Client: My target is a RusA family crossover junction endodeoxyribonuclease from Roseobacteraceae, and my binder is a nanobody.

Target sequence: MNDDVFHEVTLPLEFMVSGTPVSLQGSPKSKSAWKQEVRKAVHATVPEGAWLFEHKISVTIYDFPADTPAGDVDNIVKVILDAMNGTVYADDNQVARVAVQRFLPEEVANFTDPPNVVAKAMAIGDPPFVFIRVSDDPIGEAQ

Starting nanobody: EVQLVESGGGLVQAGGSLRLSCVASGIILSRILTAWYRQPPGNERDWVATILGGRIGYADSVKGRFTVSRDNAKNTLYLQMNSLEPEDTATYYCWDSSSDIWGQGTLVTVSS

This is the structural model for those sequences.
């Protein structure tokens, strides 16, 4: 028997998605393919059938492109959030905070004191990729 | 409420092996980025290895000699250290990204 398939998604949850995130302005086909990659990355950590909890959550997105991207950094947010709807959380209004930051390759090369989580994501990631953290402390990440 | 407890350190001769353990409570290690660090006597804390999901990275100085693994049922992170050298002498710490908490450390001494 497998009792784990009926339980809540336990936060915090962190995962990486390989590839270049698709902009909200991307084609429907490219947005759908990217959402599928996000969902695959979630399911590698959290089993299908886990329940979403109803508390407020914070989402942090670190974007590590291979080259200087053409679009604004905030354009990648909505497609990622949509991919997590129904997988990590049930309702967009649970998301009380979104933080997004892009780290260009030349900026990474010149970091003198990066935050530890950013440094470690860079150590195991191969650009392009995105690191995503979901937590249930919507204020704590502001410090 | 989050706690990380390292163990398995000790005195070993050069060329020997040790396995370190980090037992976690209050968090689920398989769902967050975790790492091993070490602090040699009188020096700064150095990164050793990082794991998130199926991705693992190593510092150049330990690559090929050290291996990270995780036992999800025990919520335990391991560091297998082979071919130890006197330069590996340090206090070894585990770290978790979600709470930014360190364990108390476990001392490894490699004698020549």
């Amino acid at each position: 028997m497998n009792d784990d398939v009926f339980h809540e998604v336990t936060l915090p949850l962190e995962f990486m998605v390989s590839g270049t995130p698709v902009s909200l302005q991307g084609s429907p086909k490219s947005k759908s393919a990217w959402k599928q990659e996000v969902r695959k990355a979630v399911h590698a950590t959290v089993p299908e059938g886990a329940w979403l909890f109803e508390h407020k959550i914070s989402v942090t997105i670190y974007d590590f492109p291979a080259d200087t991207p053409a679009g604004d950094v905030d354009n990648i947010v909505k497609v990622i959030l949509d991919a997590m709807n129904g997988t990590v959380y049930a309702d967009d209004n649970q998301v009380a905070r979104v933080a997004v930051q892009r780290f260009l390759p030349e900026e990474v090369a010149n970091f003198t004191d990066p935050p530890n989580v950013v440094a470690k994501a860079m150590a195991i990631g191969d650009p392009p990729f995105v690191f995503i953290r979901v937590s249930d402390d919507p204020i704590g990440e502001a410090q | 409420e989050v706690q990380l407890v390292e163990s398995g350190g000790g005195l070993v001769q050069a060329g020997g092996s040790l396995r370190l353990s980090c037992v976690a409570s209050g968090i689920i290690l398989s769902r967050i980025l975790t790492a091993w660090y070490r602090q040699p006597p009188g020096n700064e804390r150095d990164w050793v290895a990082t794991i998130l999901g199926g991705r693992i990275g190593y510092a150049d100085s330990v690559k090929g000699r050290f291996t990270v693994s995780r036992d999800n049922a025990k919520n335990t992170l391991y560091l297998q250290m082979n071919s130890l050298e006197p330069e590996d002498t340090a206090t070894y710490y585990c770290w978790d990204s979600s709470s930014d908490i360190w364990g108390q450390g476990t001392l490894v001494t490699v004698s020549s």

Where do they meet?

Consultant: The target site spans strand residues L13 to M16, S18, F131 and R133, a helical face from N116 to I124, and nearby T10, P12, T45 and V46. Both chains are numbered sequentially, without an antibody scheme. Nothing here is measured; all structures and binding effects are computed. Each design is compared with the baseline, the best so far.

Client: The binder's G57, in CDR2, grazes target A123 and I124. Is G57S worth synthesizing for tighter binding?

Consultant: No, predicted binding is far worse, and no reliable pose emerges. Perhaps there is no room for a side chain, or the backbone needs glycine's flexibility.

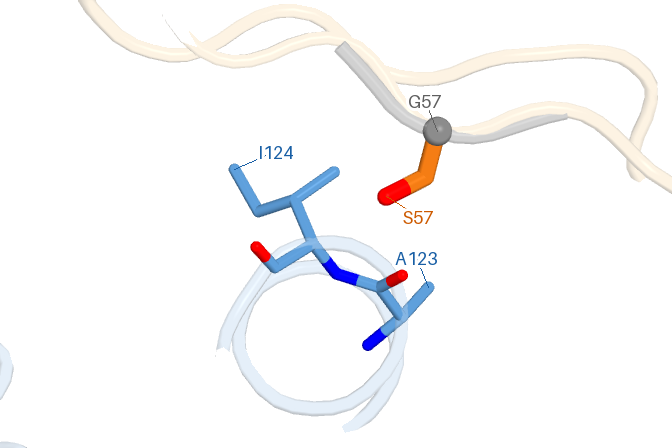
G57S laid onto the baseline pose near target A123 and I124, with the old side chain gray, the new one orange and target residues blue. Throughout, dashed lines are the polar contacts of just the one model drawn; the discussion ignores those that don't recur across predictions.

Client: S97, in CDR3, hydrogen-bonds to target E14 and, through backbone, to R133, and rests against V117. Summarise the consequence of S97Y.

Consultant: Greatly reduced predicted binding, with the placement uncertain. Tyrosine's ring is probably too bulky for this spot.

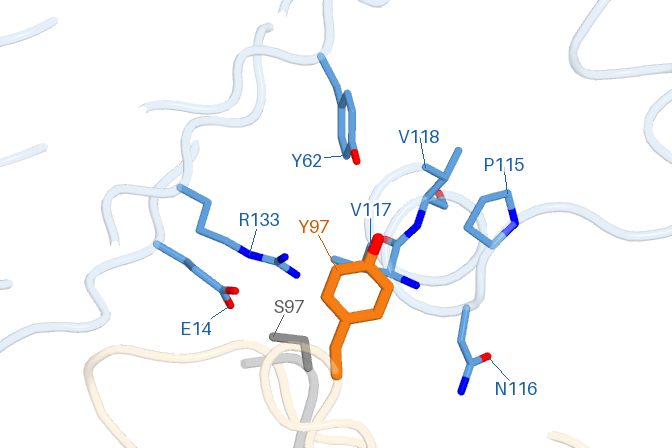
S97Y overlaid on the baseline pose, with target E14, V117 and R133.

Client: T50, in CDR2, lies against target K120 and I124. Does T50S bind less or more avidly than the baseline?

Consultant: Far less avidly, by prediction, and without a settled pose. Serine keeps the hydroxyl but lacks the methyl, which likely fills space against the helix.

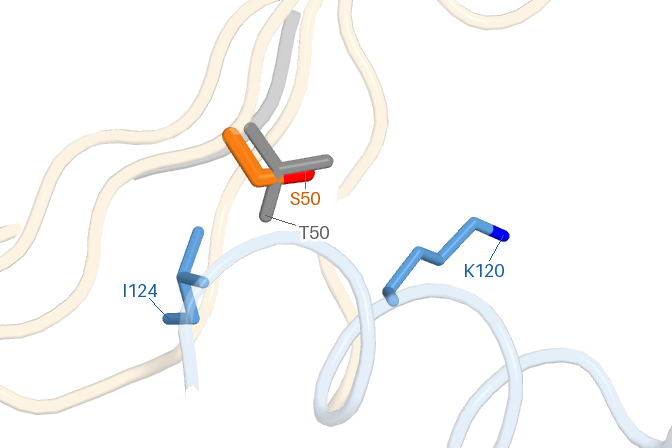
T50S beside target K120 and I124.

Client: L33, in CDR1, makes a backbone hydrogen bond to target E14 and touches K120. L52, in CDR2, covers E14, F15, M16 and F131. True or false: L33V with L52P would boost affinity.

Consultant: False; predicted affinity falls sharply, and the pose is unresolved. Both mutations may cost hydrophobic contact, and proline may distort the backbone, but their effects cannot be separated.

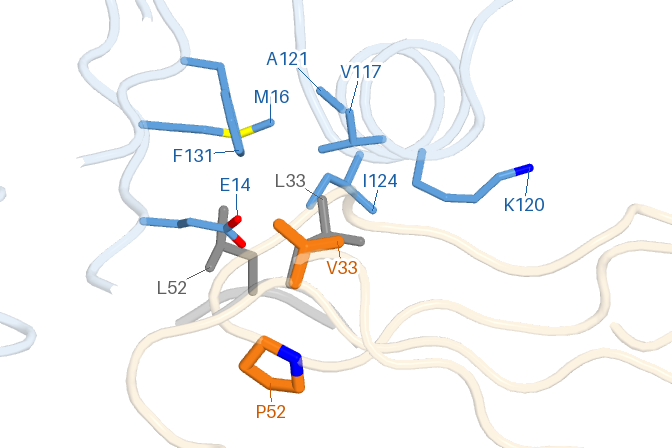
L33V and L52P superimposed on the baseline pose, with target E14, M16, K120 and F131.

Client: In CDR2, R55 contacts target M16 and I124 and hydrogen-bonds to S18, while I56 skims I124. Is R55A with I56F worth making?

Consultant: No, it is predicted to bind worse, with no dependable pose. Alanine cannot match arginine's reach or side-chain hydrogen bonding, though the added ring could also be responsible.

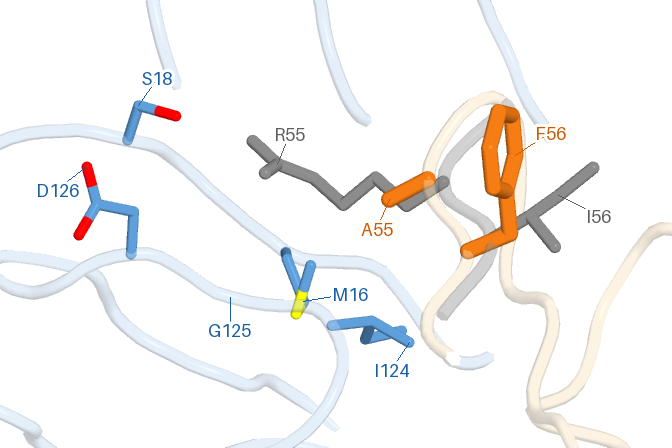
R55A and I56F near target M16, S18 and I124.

Client: R31, in CDR1, pairs backbone to backbone with target E14 and touches T45. What does R31V do to binding?

Consultant: Predicted binding is reduced, and the docking is uncertain. Short, branched valine may suit this position less than a long, polar side chain.

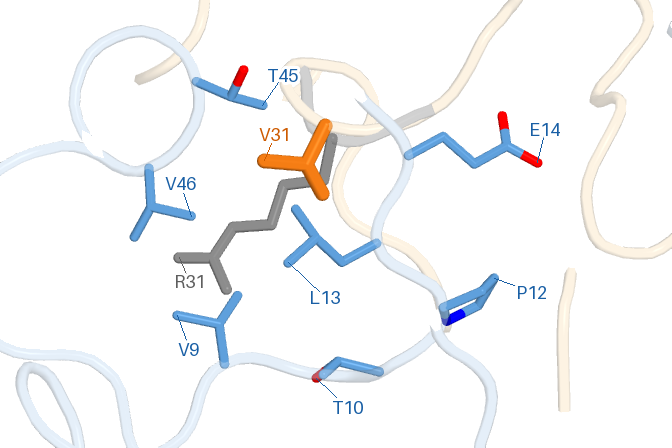
R31V among target T10, P12, E14 and T45.

Client: Its neighbour I32 sits against target P12 and E14. Does I32V bind less or more avidly?

Consultant: More avidly, in the prediction, so this design becomes the baseline. Valine is one carbon smaller and touches the same two residues, so the contacts do not explain the gain.

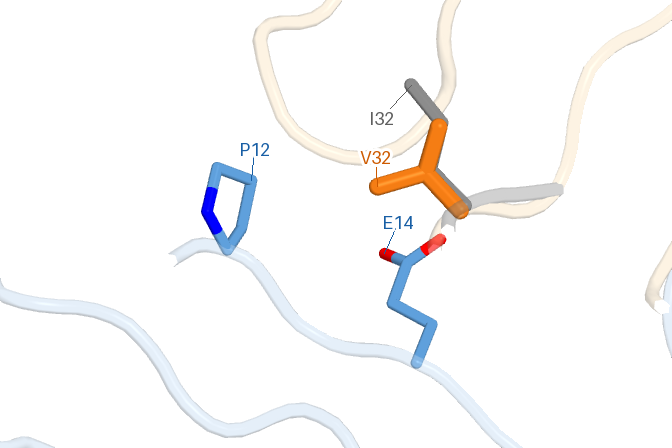
I32V against target P12 and E14.

Client: The binder's I56 only brushes target I124. True or false: I56T would raise affinity.

Consultant: False; predicted affinity goes down. Threonine keeps that faint contact, so the interface offers no clear explanation.

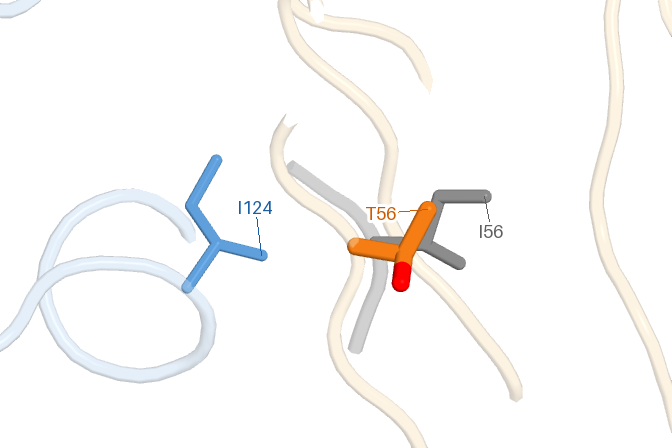
I56T next to target I124.

Client: In CDR1, I27 grazes target P12, and V32 rests on P12 and E14. Would I27K with V32R be worth synthesizing?

Consultant: No, modelled binding is far worse, with no trustworthy pose. Although E14 is acidic, long, charged side chains may fit poorly around the nonpolar proline. Either mutation could be responsible.

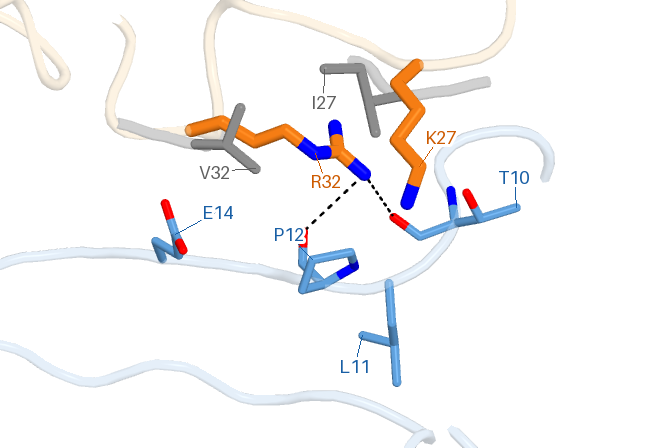
I27K and V32R near target P12 and E14.

Client: In this baseline, L33 keeps its backbone bond to target E14 and touches K120 and F131. Summarise the effect of L33D.

Consultant: Much weaker predicted binding, and no convincing placement. Aspartate might seem a partner for K120, but it probably sacrifices hydrophobic packing and brings negative charge near E14.

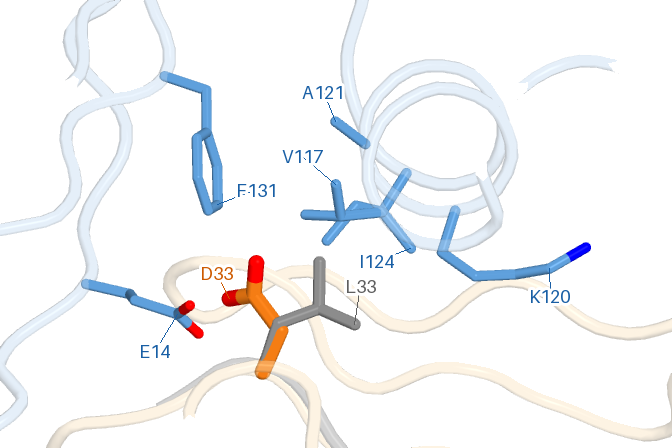
L33D laid onto the baseline pose, with target E14, K120 and F131.

Client: L52 now nestles among target E14, F15, M16, I124 and F131. Is L52F a less or more avid binder?

Consultant: Far less avid, the prediction says, and its pose is in doubt. The patch is largely hydrophobic, but its shape seems to suit leucine better than a larger, rigid ring.

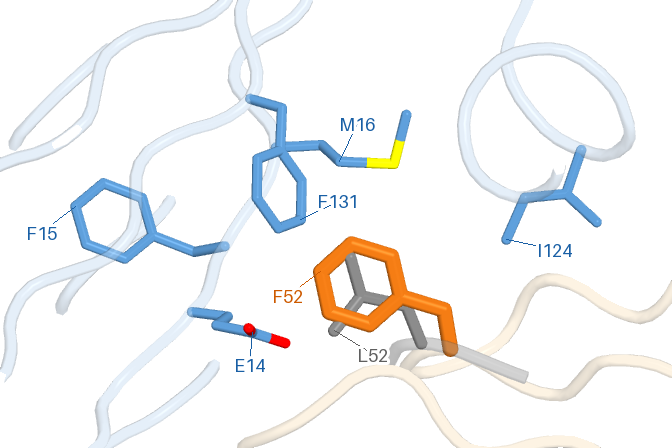
L52F among target E14, F15, M16, I124 and F131.

Client: R31 now hydrogen-bonds to the backbones of target T10 and E14 and touches L13 and V46. W95, in CDR3, leans on N116 and V117. True or false: R31Q with W95E would boost affinity.

Consultant: True, predicted affinity goes up, and both mutations join I32V in the baseline. Q31 keeps those bonds and the L13 contact, adds a bond to the target's P12 backbone, and trades V46 for T45. E95 hydrogen-bonds to target N116.

Elsewhere, the binder's L33 reaches V117, and its Y37 hydrogen-bonds to K120. Its S97 leaves E14, V117 and R133 for a backbone bond to N116. The new polar pairings may explain the gain, but neither mutation can be credited alone.

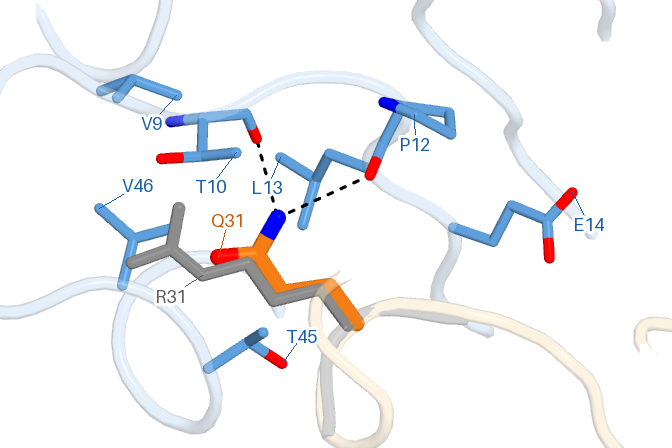
R31Q with target T10, P12, L13, E14 and T45.

Client: V32 still touches target P12 and E14. Is reverting it with V32I worth a synthesis?

Consultant: Probably not; predicted binding looks unchanged, so valine stays. Isoleucine makes the same contacts, and valine's earlier advantage does not show in this background.

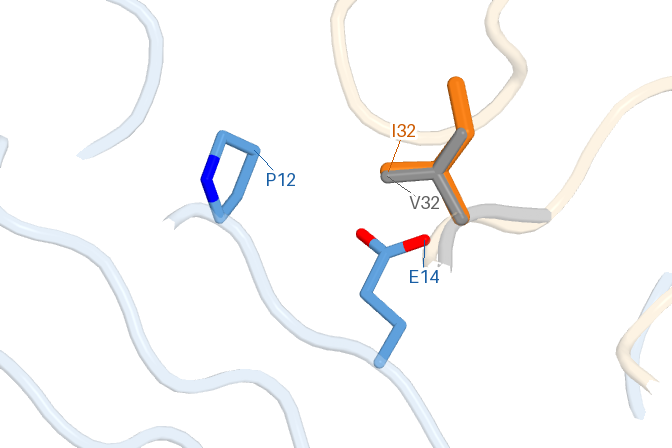
V32I beside target P12 and E14.

Client: D100, in CDR3, hydrogen-bonds to target N116. What is the consequence of D100I?

Consultant: Greatly reduced binding is predicted. Isoleucine only skims target N116 and Q143. Its side chain cannot hydrogen-bond, which likely accounts for the loss.

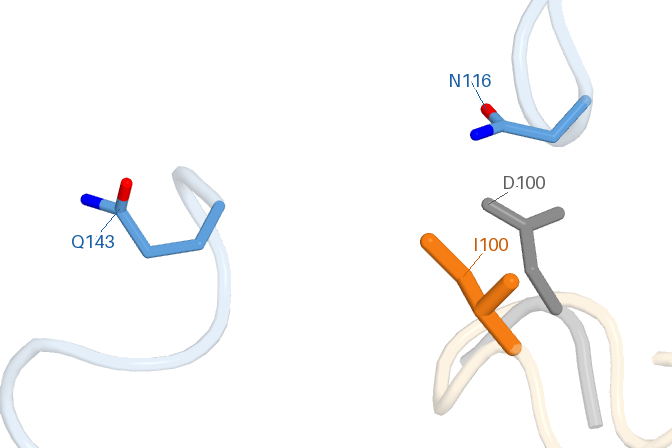
D100I near target N116 and Q143.

Client: L52 still covers target E14, F15, M16, I124 and F131, and S97 has its backbone bond to N116. Does L52F with S97G bind less or more avidly?

Consultant: Much less avidly, as modelled. F52 touches the same residues, while G97 merely brushes N116, V117 and K120. The binder's E95 gains a salt bridge with K120, but its Y37 loses a hydrogen bond there, W47 loses contact with that lysine, and L33 leaves V117. L52F alone fares badly in the earlier baseline, so it may explain the drop; glycine's share is unknown.

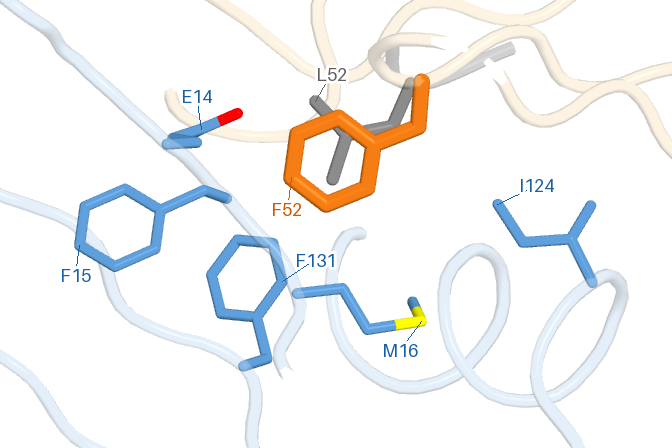
L52F with target F15, M16, I124 and F131.

Client: S98, in CDR3, now hydrogen-bonds to target E14. True or false: S98D would increase affinity.

Consultant: False; predicted affinity drops steeply. D98 forms a salt bridge with target R133 but sits close to the equally negative E14. The binder's E95 and D96 gain bonds to K120, and S97 to E14, while its I28, Q31 and L33 lose contact with T10, T45 and V117, respectively. Repulsion and lost packing probably outweigh the new bonds.

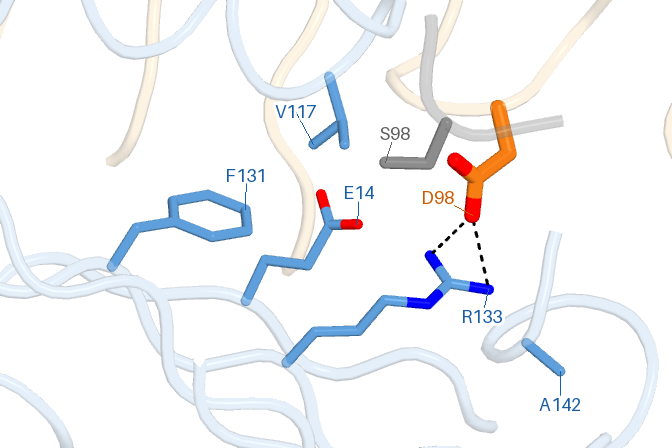
S98D near target E14 and R133.

Client: Which design is best overall?

Consultant: The one carrying R31Q, I32V and W95E. It is predicted to bind far better than the start, with a confidently modelled interface.

Final sequence: EVQLVESGGGLVQAGGSLRLSCVASGIILSQVLTAWYRQPPGNERDWVATILGGRIGYADSVKGRFTVSRDNAKNTLYLQMNSLEPEDTATYYCEDSSSDIWGQGTLVTVSS

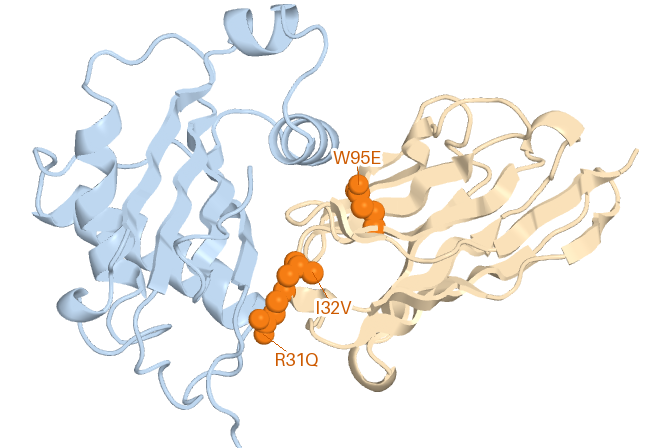
The final complex, with the target pale blue, the binder pale orange and side chains differing from the start as orange spheres.

Client: What does this target want from a binder?

Consultant: Along the target's T10 to E14 stretch, the predictions favor backbone hydrogen bonds from binder positions 31 and 33, a long polar side chain at 31, and valine or isoleucine at 32. Against the patch formed by target M16, K120, I124 and F131, they favor closely fitted packing from the binder's L33, T50 and L52, with framework W47 on the helix and R55 reaching S18.

Target N116 is best served by hydrogen-bonding partners, here Y37, E95, S97 and D100, while E14 suits a neutral hydroxyl at binder position 98. The glutamine at 31 and glutamate at 95 are supported only as a pair.

The predictions also favor keeping the binder's I56 and G57, despite their slight contacts. They disfavor aromatic rings at 52 or 97, trimming T50, a hydrophobic residue at 100, and aspartate at 33 or 98 near the target's E14, even with a basic partner close by.